# A minibinder against a bacterial methylated-DNA--protein-cysteine methyltransferase

A surface that mixes hydrocarbon with charge poses a double problem. A binder must cover the nonpolar side chains while compensating any polar group that it strips of water. The site on this bacterial methylated-DNA--protein-cysteine methyltransferase was such a surface: a helix bearing valines and aromatic rings, beside loops carrying proline, methionine, aspartate and arginine.

Target sequence: MTAPSAKQTSKSREVVWQWFTKTAPLIRWDVIASPLGALYIALTDEGLCNLDFAVAEEHFLQHIDPMARTERDSKDTKKIAGQLEDYFAGKRTAFDLPLDLSRVTTFQYHVLRTTQTIPAGTMWTYGQVAKAIGKPKASRAVGQALGRNPVPIVVPCHRVVASNGQLGGYSGGGGVESKKLLLRLENAL

Starting minibinder, 67 residues: MRLEVDLSGIDPDDARDIERILAAMRRDLAPLIESEDTLARMEQALLEILEAEMGIRIPRRYVRRRR

The predicted pose of the binder on its target:
Amino acid sequence: MTAPSAKQTSKSREVVWQWFTKTAPLIRWDVIASPLGALYIALTDEGLCNLDFAVAEEHFLQHIDPMARTERDSKDTKKIAGQLEDYFAGKRTAFDLPLDLSRVTTFQYHVLRTTQTIPAGTMWTYGQVAKAIGKPKASRAVGQALGRNPVPIVVPCHRVVASNGQLGGYSGGGGVESKKLLLRLENAL
Amino acid sequence: MRLEVDLSGIDPDDARDIERILAAMRRDLAPLIESEDTLARMEQALLEILEAEMGIRIPRRYVRRRR
């Protein structure tokens, strides 16, 4: 006799499922047009957590927090989108946005926060960033940390270049050409 | 019964997330946890959800109460 053979969802399972769906972090995201193409932005309650471009939407969504529910939302992202639009229009060079850097390592955090202090129109070398964080021999590790920058443009990793005057690699989508565009917009090239 | 979870073969960042989420559930649902059996069932349900969401397998087993 198999009429009641399907396992009933237990009370415990239903309670846990409802708890999980209400408490799983909600990441709100949107896409805006830019000279770099489609620009994807995502935020948590703590602030901007991801910015990416030159990627497919599916790639962007798969690579933010896998434990998160995602929702496209132009309301909560409006401030971020507006500042980015003003930046690309040449109306601003610094951002006033809270960041959620809770998923980066302590070393990367210091690299990113130091990089935030580099003014538009200025370029630092990887070695200058390494010196500024108190680890003057760590320029290669600085480059790796900048390569994993979750919020390029807002944390301006494009302003960090090789000591020989070459641009070095670029952590954001679009490669070196995107880095050149950002530096030209800022009158650093 | 209690649930013993084996995170030793899981990526350390995922393991930390699993432990954090289990702890959060225990804290938030504490008024509903009437017994060790209820806790074990809730933990099993959460691990099934996490396996689906994270695309991994989380080894565990039920064990009898000790002490």
């Amino acid at each position: 006799m198999t009429a009641p053979s399907a396992k009933q969802t237990s009370k415990s399972r239903e309670v846990v499922w409802q708890w999980f769906t209400k408490t799983a972090p909600l990441i709100r995201w949107d896409v805006i047009a830019s000279p770099l193409g489609a620009l994807y932005i995502a935020l948590t309650d703590e602030g901007l957590c991801n910015l990416d471009f030159a990627v497919a939407e599916e790639h962007f969504l798969q690579h933010i927090d896998p434990m998160a529910r995602t929702e496209r939302d132009s309301k909560d992202t409006k401030k971020i989108a507006g500042q980015l639009e003003d930046y690309f229009a040449g109306k601003r060079t610094a951002f006033d946005l809270p960041l959620d850097l809770s998923r980066v390592t302590t070393f990367q955090y210091h690299v990113l926060r130091t990089t935030q202090t580099i003014p538009a129109g200025t370029m630092w070398t990887y070695g200058q960033v390494a010196k500024a964080i108190g680890k003057p021999k760590a320029s290669r590790a600085v480059g790796q940390a900048l390569g994993r920058n979750p919020v390029p443009i807002v944390v301006p990793c494009h302003r960090v270049v090789a000591s020989n005057g070459q641009l070095g690699g670029y952590s954001g989508g679009g490669g070196v050409e995107s880095k050149k565009l950002l530096l030209r917009l800022e009158n650093a090239l | 019964m209690r649930l013993e979870v084996d995170l030793s073969g899981i990526d350390p960042d995922d393991a930390r997330d699993i432990e954090r989420i289990l702890a959060a559930m225990r804290r938030d649902l504490a008024p509903l946890i009437e017994s060790e059996d209820t806790l074990a069932r809730m933990e099993q349900a959460l691990l099934e959800i996490l396996e689906a969401e994270m695309g991994i397998r989380i080894p565990r087993r039920y064990v009898r109460r000790r002490r």

Nothing was measured at the bench; all structures and effects on binding were computed.

In the starting model, both binder helices lay against the target's helix. Binder M25, L29, L46 and I49 covered a patch formed by target V15, V16, W17, W19 and F20. Binder D28 hydrogen-bonded to target W19, and binder E48 formed a salt bridge with target R13. Each variant carried one mutation in the binder and was compared with its parent, the best design up to that point.

## R41Q

R41Q was predicted to enhance affinity. On binder helix 2, the arginine had only grazed target S12, whereas the shorter, neutral glutamine hydrogen-bonded to it. An amide suits a serine hydroxyl because both can donate and accept. A salt bridge also appeared between binder D13 and target R148, so the gain may not have been wholly local. The mutation was kept.

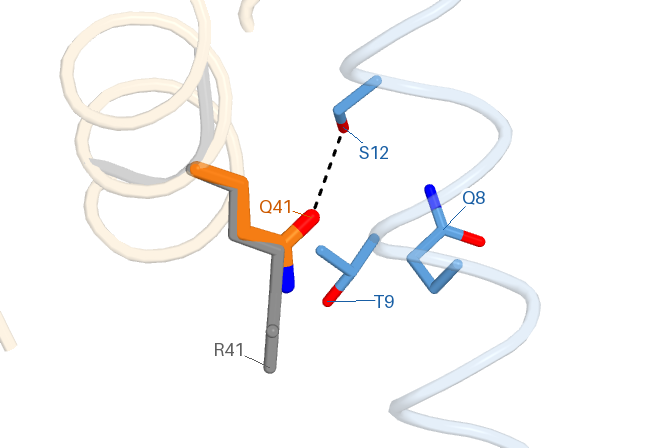
R41Q near target Q8, T9 and S12, with the old binder laid onto the new pose, the old side chain gray, the new one orange and target residues blue. Throughout, dashed lines are the polar contacts of just the one model drawn; the description keeps to bonds found in a majority of the models.

## A24Q

The A24Q variant was modelled as likely tighter than its parent. Alanine on binder helix 1 had touched only target W19, while glutamine reached M67 as well. Its extra length plausibly let it span the indole and the methionine while leaving the amide accessible to water. Q24 was carried forward.

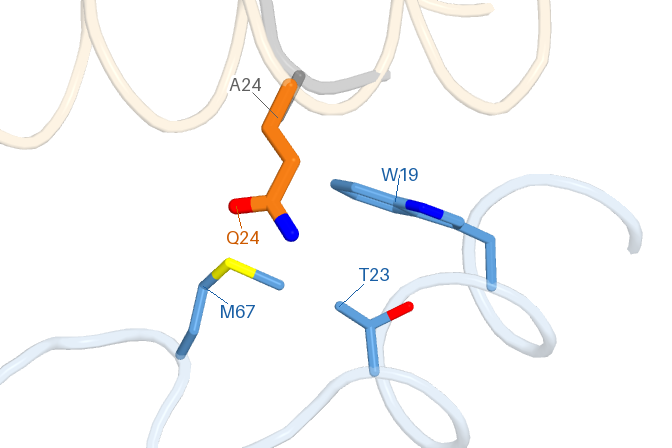
A24Q with target W19, T23 and M67.

## Q24E

Q24E was predicted to bind far less tightly than the parent. Glutamate stayed against target W19 but lost M67, and contacts from binder D17 to target P66 and binder L46 to target F20 disappeared. Since glutamate and glutamine are nearly the same shape, charge was the likely cause: a carboxylate is costly to dehydrate beside nonpolar groups. Q24 stayed.

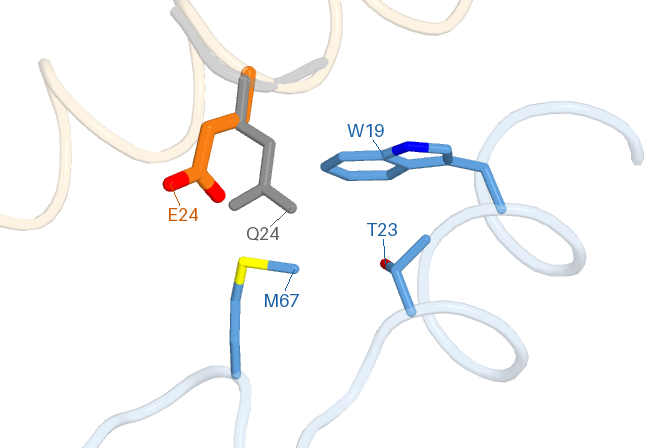
Q24E with target W19, T23 and M67.

## D13M

Relative to the parent, D13M was expected to bind worse. The aspartate on helix 1 had rested against target R148 and paired with its charge, but methionine merely brushed target R103. Binder R16, D17 and L46 also lost their respective contacts with target T105, P66 and F20. A nonpolar chain apparently found nothing to replace the ion pair, and D13 was retained.

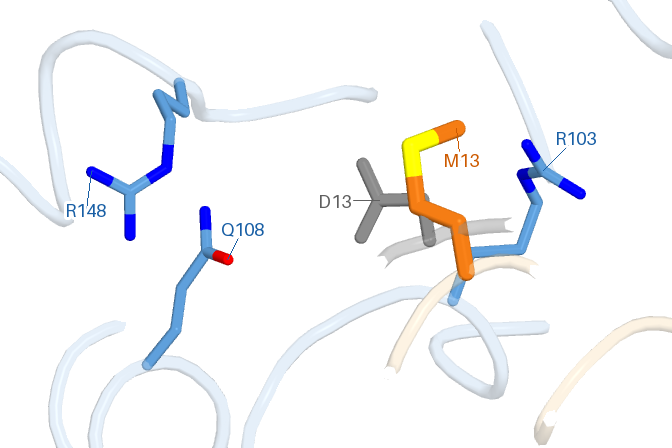
D13M with target R103, Q108 and R148.

## D14W

D14W was predicted to make a poorer binder than the parent. Neither residue at this helix 1 position held a persistent contact with the target, yet binder R16 came away from target T105 and binder L46 from target F20. The bulky indole may have acted indirectly, by altering how the helix sat. It was not adopted.

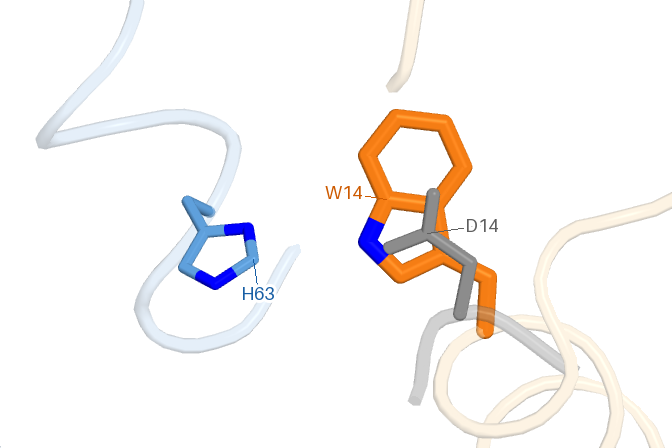
D14W with target H63.

## E53R

Grafting E53R onto the parent improved its modelled grip. Like the glutamate, the arginine on helix 2 lay against target F20, but it also hydrogen-bonded to the backbone of target P66 and A68. A guanidinium can donate to backbone carbonyls, which a carboxylate cannot. This apparently outweighed a new approach of like charges, binder R16 and target R148. R53 joined the parent.

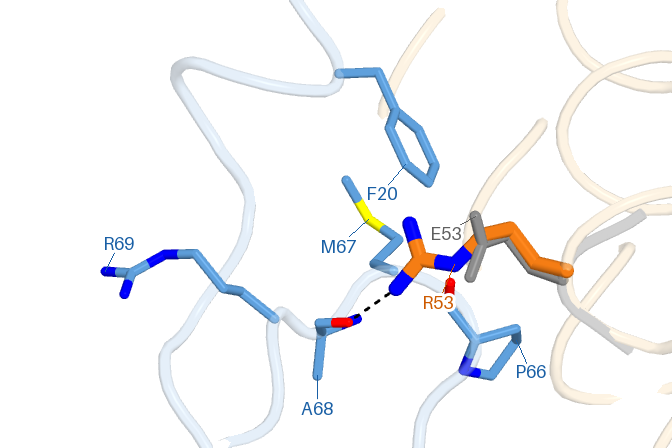
E53R with target F20, P66, M67, A68 and R69.

## M54W

M54W was computed to reduce affinity sharply. Tryptophan on helix 2 preserved the methionine's contact with target P66 and added a backbone hydrogen bond to target Q62. However, binder R20 lost its salt bridge to target D65, and binder R16 left both target T105 and the like charge of R148. The large ring may have displaced helix 1, at a cost that the new bond could not repay. M54 was kept.

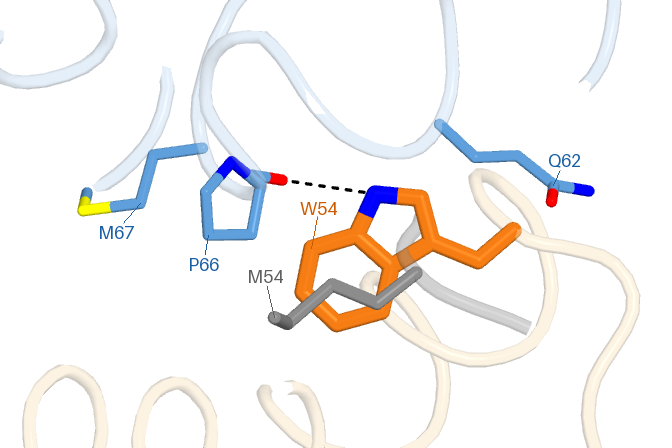
M54W with target Q62, P66 and M67.

## E34A

The E34A variant was likely on par with its parent in predicted binding. This loop position made no lasting target contact as either glutamate or alanine. Binder R16 moved away from target R148 without evident benefit, suggesting that their repulsion was a minor burden. The parent was unchanged.

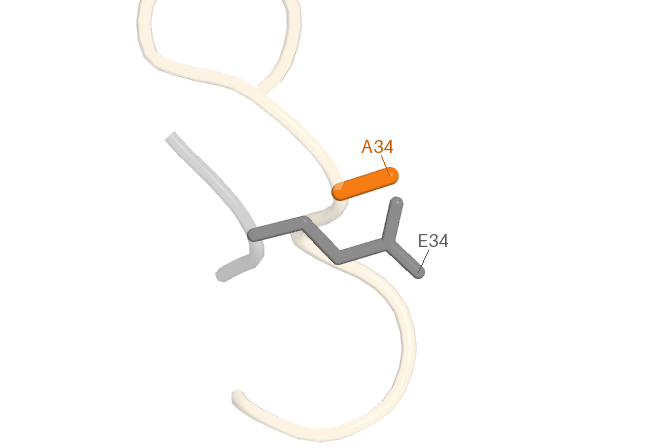
E34A, with no target residue near enough to be drawn.

## D14V

D14V was predicted to bind less tightly than the parent and was set aside. Neither side chain engaged the target steadily, so the contacts did not explain the result. Valine's branching fits helices poorly, but tryptophan had also fared worse here, which hinted more broadly that hydrophobic bulk was unwelcome.

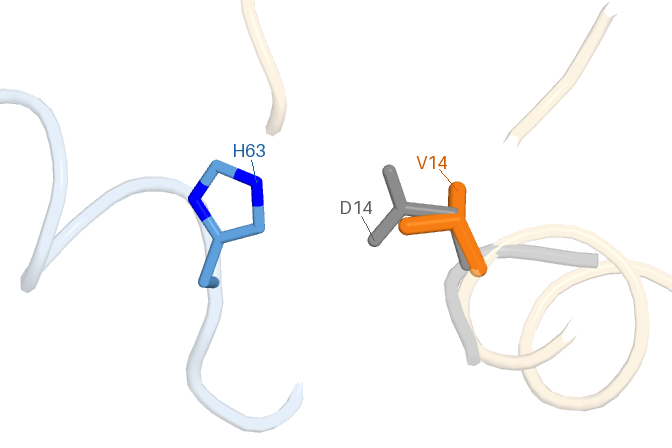
D14V with target H63.

## Q24F

Relative to the parent, Q24F was expected to bind about the same. Phenylalanine touched target W19 and M67, just as glutamine had. Taken with the alanine and glutamate results, this suggested that the position needed reach without negative charge, and that an aromatic ring offered nothing further. Glutamine remained.

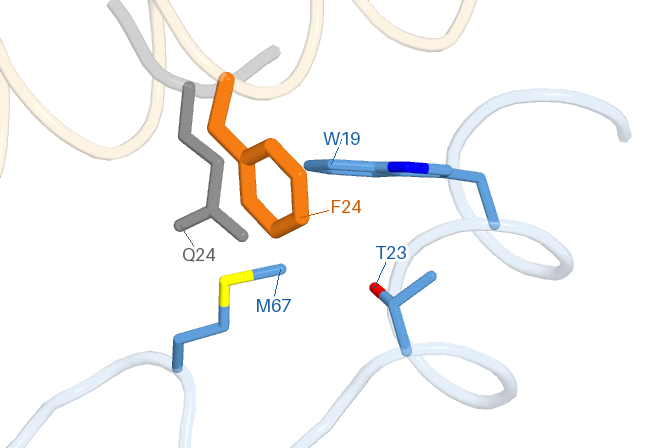
Q24F with target W19, T23 and M67.

## D17R

D17R was predicted to make a far poorer binder than the parent. The aspartate on helix 1 had touched target P66 and formed a salt bridge with target R103. Arginine paired with target D65 instead and brought positive charge close to R103. Meanwhile, binder R20 lost its own bridge to D65, and binder R16 lost its hold on target T105 and the R103 backbone. The charge reversal seemed to trade a whole network for a single ion pair, and it was dropped.

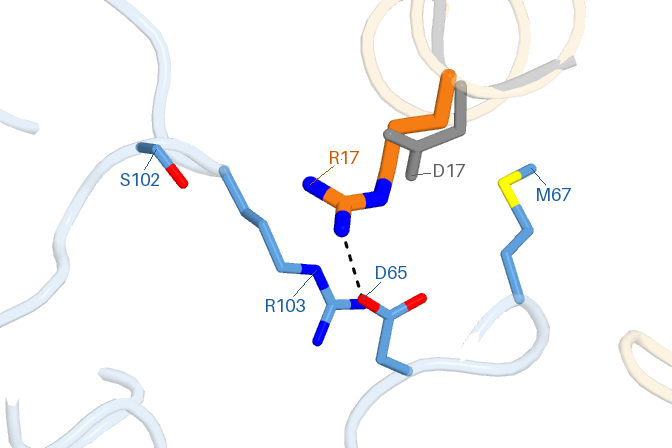
D17R with target D65, M67, S102 and R103, the old binder laid onto the new pose.

## I21V

Introducing I21V left the modelled grip essentially unchanged. Isoleucine on helix 1 had contacted target P66 and M67, while valine, one carbon smaller, reached only M67. The proline contact appeared dispensable here, perhaps because other binder residues also covered that ring. The parent kept I21.

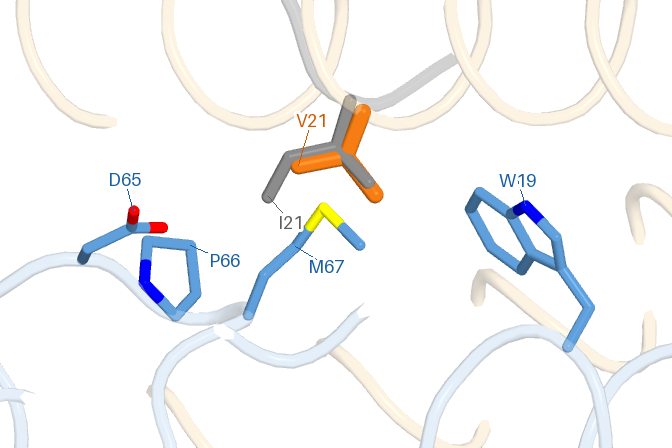
I21V with target W19, D65, P66 and M67.

## R16P

R16P was predicted to reduce affinity. The arginine on helix 1 had hydrogen-bonded to the backbone of target R103 and leaned on T105. Proline held no stable contact, and the bridge from binder D13 to target R148 also vanished. Removing a positive charge near R148 evidently did not compensate. Proline lacks a backbone NH and may also have distorted the helix, an effect this variant could not separate from the loss of arginine. R16 stayed.

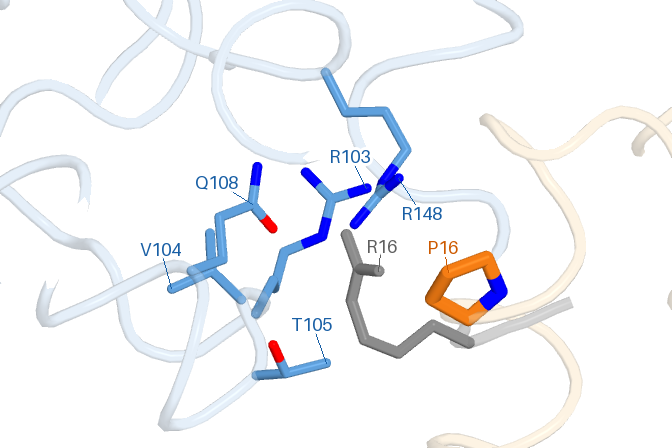
R16P with target R103, V104, T105, Q108 and R148.

## D14S

The D14S variant was modelled as likely tighter than its parent and was carried forward. Serine, like aspartate, had no regular partner on the target, leaving the gain unexplained by contacts. A preference for a small, neutral, polar residue would fit the serine, valine and tryptophan results, but this remained an inference.

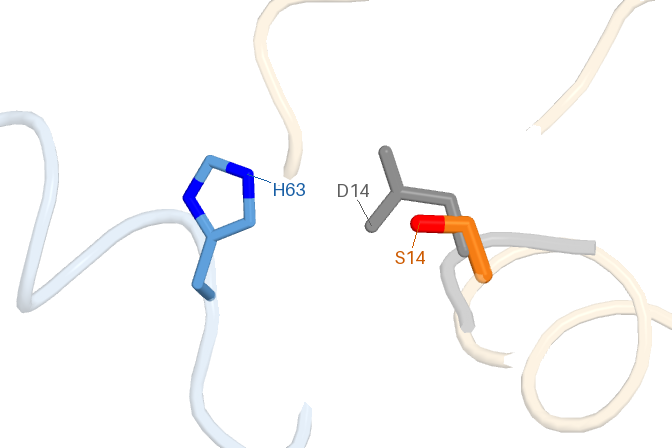
D14S with target H63.

## R53M

R53M was predicted to bind far less tightly than the parent. Methionine still met target F20, but the hydrogen bonds to the P66 and A68 backbone were gone. Binder D13, L46 and L50 also lost packing against target R148, F20 and P66, respectively. Glutamate, methionine and arginine had all reached F20 from position 53, so arginine's advantage most plausibly lay in its hydrogen-bonding tip. R53 was retained.

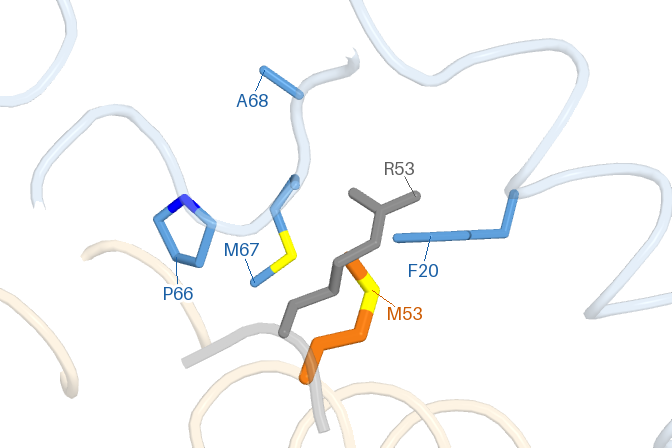
R53M with target F20, P66, M67 and A68.

## Q41Y

Relative to the parent, Q41Y was expected to bind about equally well. Both side chains lay against target P4 and Q8, and tyrosine exchanged the hydrogen bond to target S12 for one to Q8. The position seemed to accept neutral hydrogen-bonding groups of quite different sizes. Q41 stayed in place.

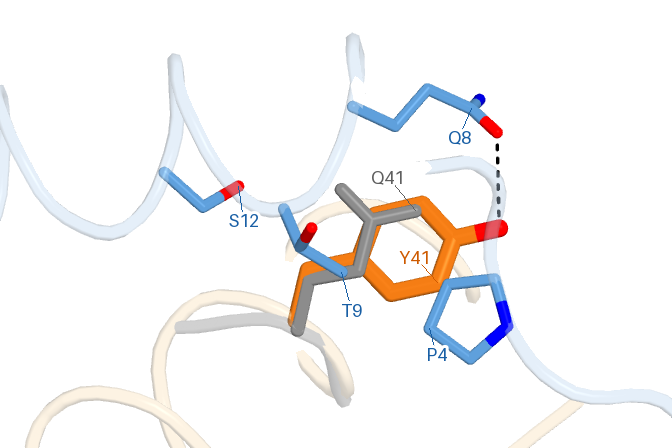
Q41Y with target P4, Q8, T9 and S12.

## M42I

M42I was predicted to make a poorer binder than the parent. Methionine on helix 2 had covered target V15 and V16, whereas isoleucine met S12 and V15. Binder M25 also lost target V16, and binder L29 lost both valines. New contacts joined binder I21 to target W19 and binder D37 to target M1, but binder D17 drew near the like charge of target D65. Branching close to the backbone probably disturbed a cluster that flexible methionine had fitted, and M42 was kept.

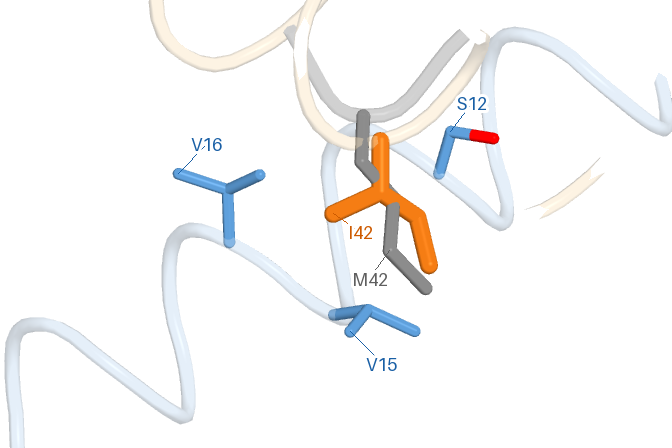
M42I with target S12, V15 and V16.

## R64Q

Placing R64Q in the parent left its computed grip about the same. The loop arginine had no settled target contact, while glutamine touched target M1. Chain ends are often mobile, which may be why that contact brought no evident gain. The mutation was not adopted.

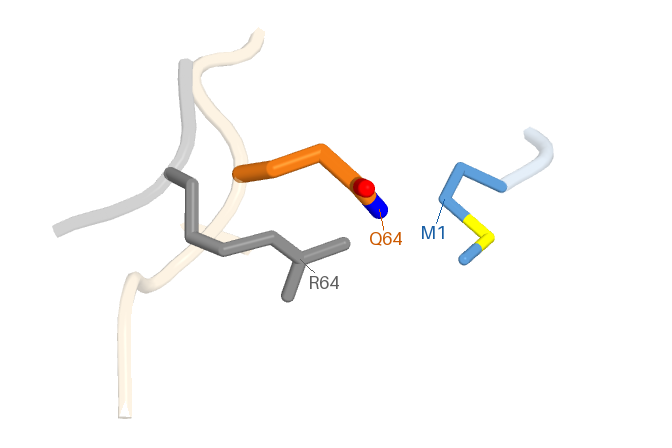
R64Q with target M1.

## The design carrying D14S, A24Q, R41Q and E53R

The best design combined these four mutations. It was predicted to bind far better than the starting minibinder, and its interface was modelled with confidence.

Final sequence: MRLEVDLSGIDPDSARDIERILAQMRRDLAPLIESEDTLAQMEQALLEILEARMGIRIPRRYVRRRR

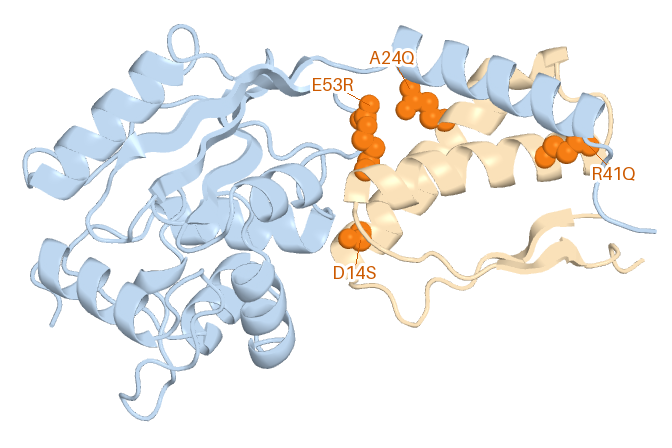
The final complex, with the target pale blue, the binder pale orange and the side chains that differ from the start shown as orange spheres.

## What this target asked of a binder

The predictions favored a nonpolar center, with binder M25, L29, M42, L46 and I49 covering target V15, V16, W17, W19 and F20. Of these, only position 42 was varied, and methionine was preferred to isoleucine. Nearby, position 24 favored an uncharged side chain longer than alanine against target W19, although its contact with M67 did not persist in the final model. Position 21 accepted isoleucine or valine.

Around that center, the predictions favored matched polar groups: arginine at binder position 53 for the backbone of target P66 and A68, and glutamine or tyrosine at 41 for target S12 or Q8. They also favored an intact network on helix 1, with binder D13, D17 and R20 paired to target R148, R103 and D65, respectively, and binder R16 bonded to the R103 backbone. Serine did best among the residues tried at 14, despite having no steady contact.

The changes to avoid, by these predictions, were negative charge at 24, positive charge at 17, methionine in place of the polar groups at 13 and 53, proline at 16, hydrophobic bulk at 14 and tryptophan at 54. Several of the disfavored variants made a new contact while losing others elsewhere, so a mutation was best judged across the whole interface.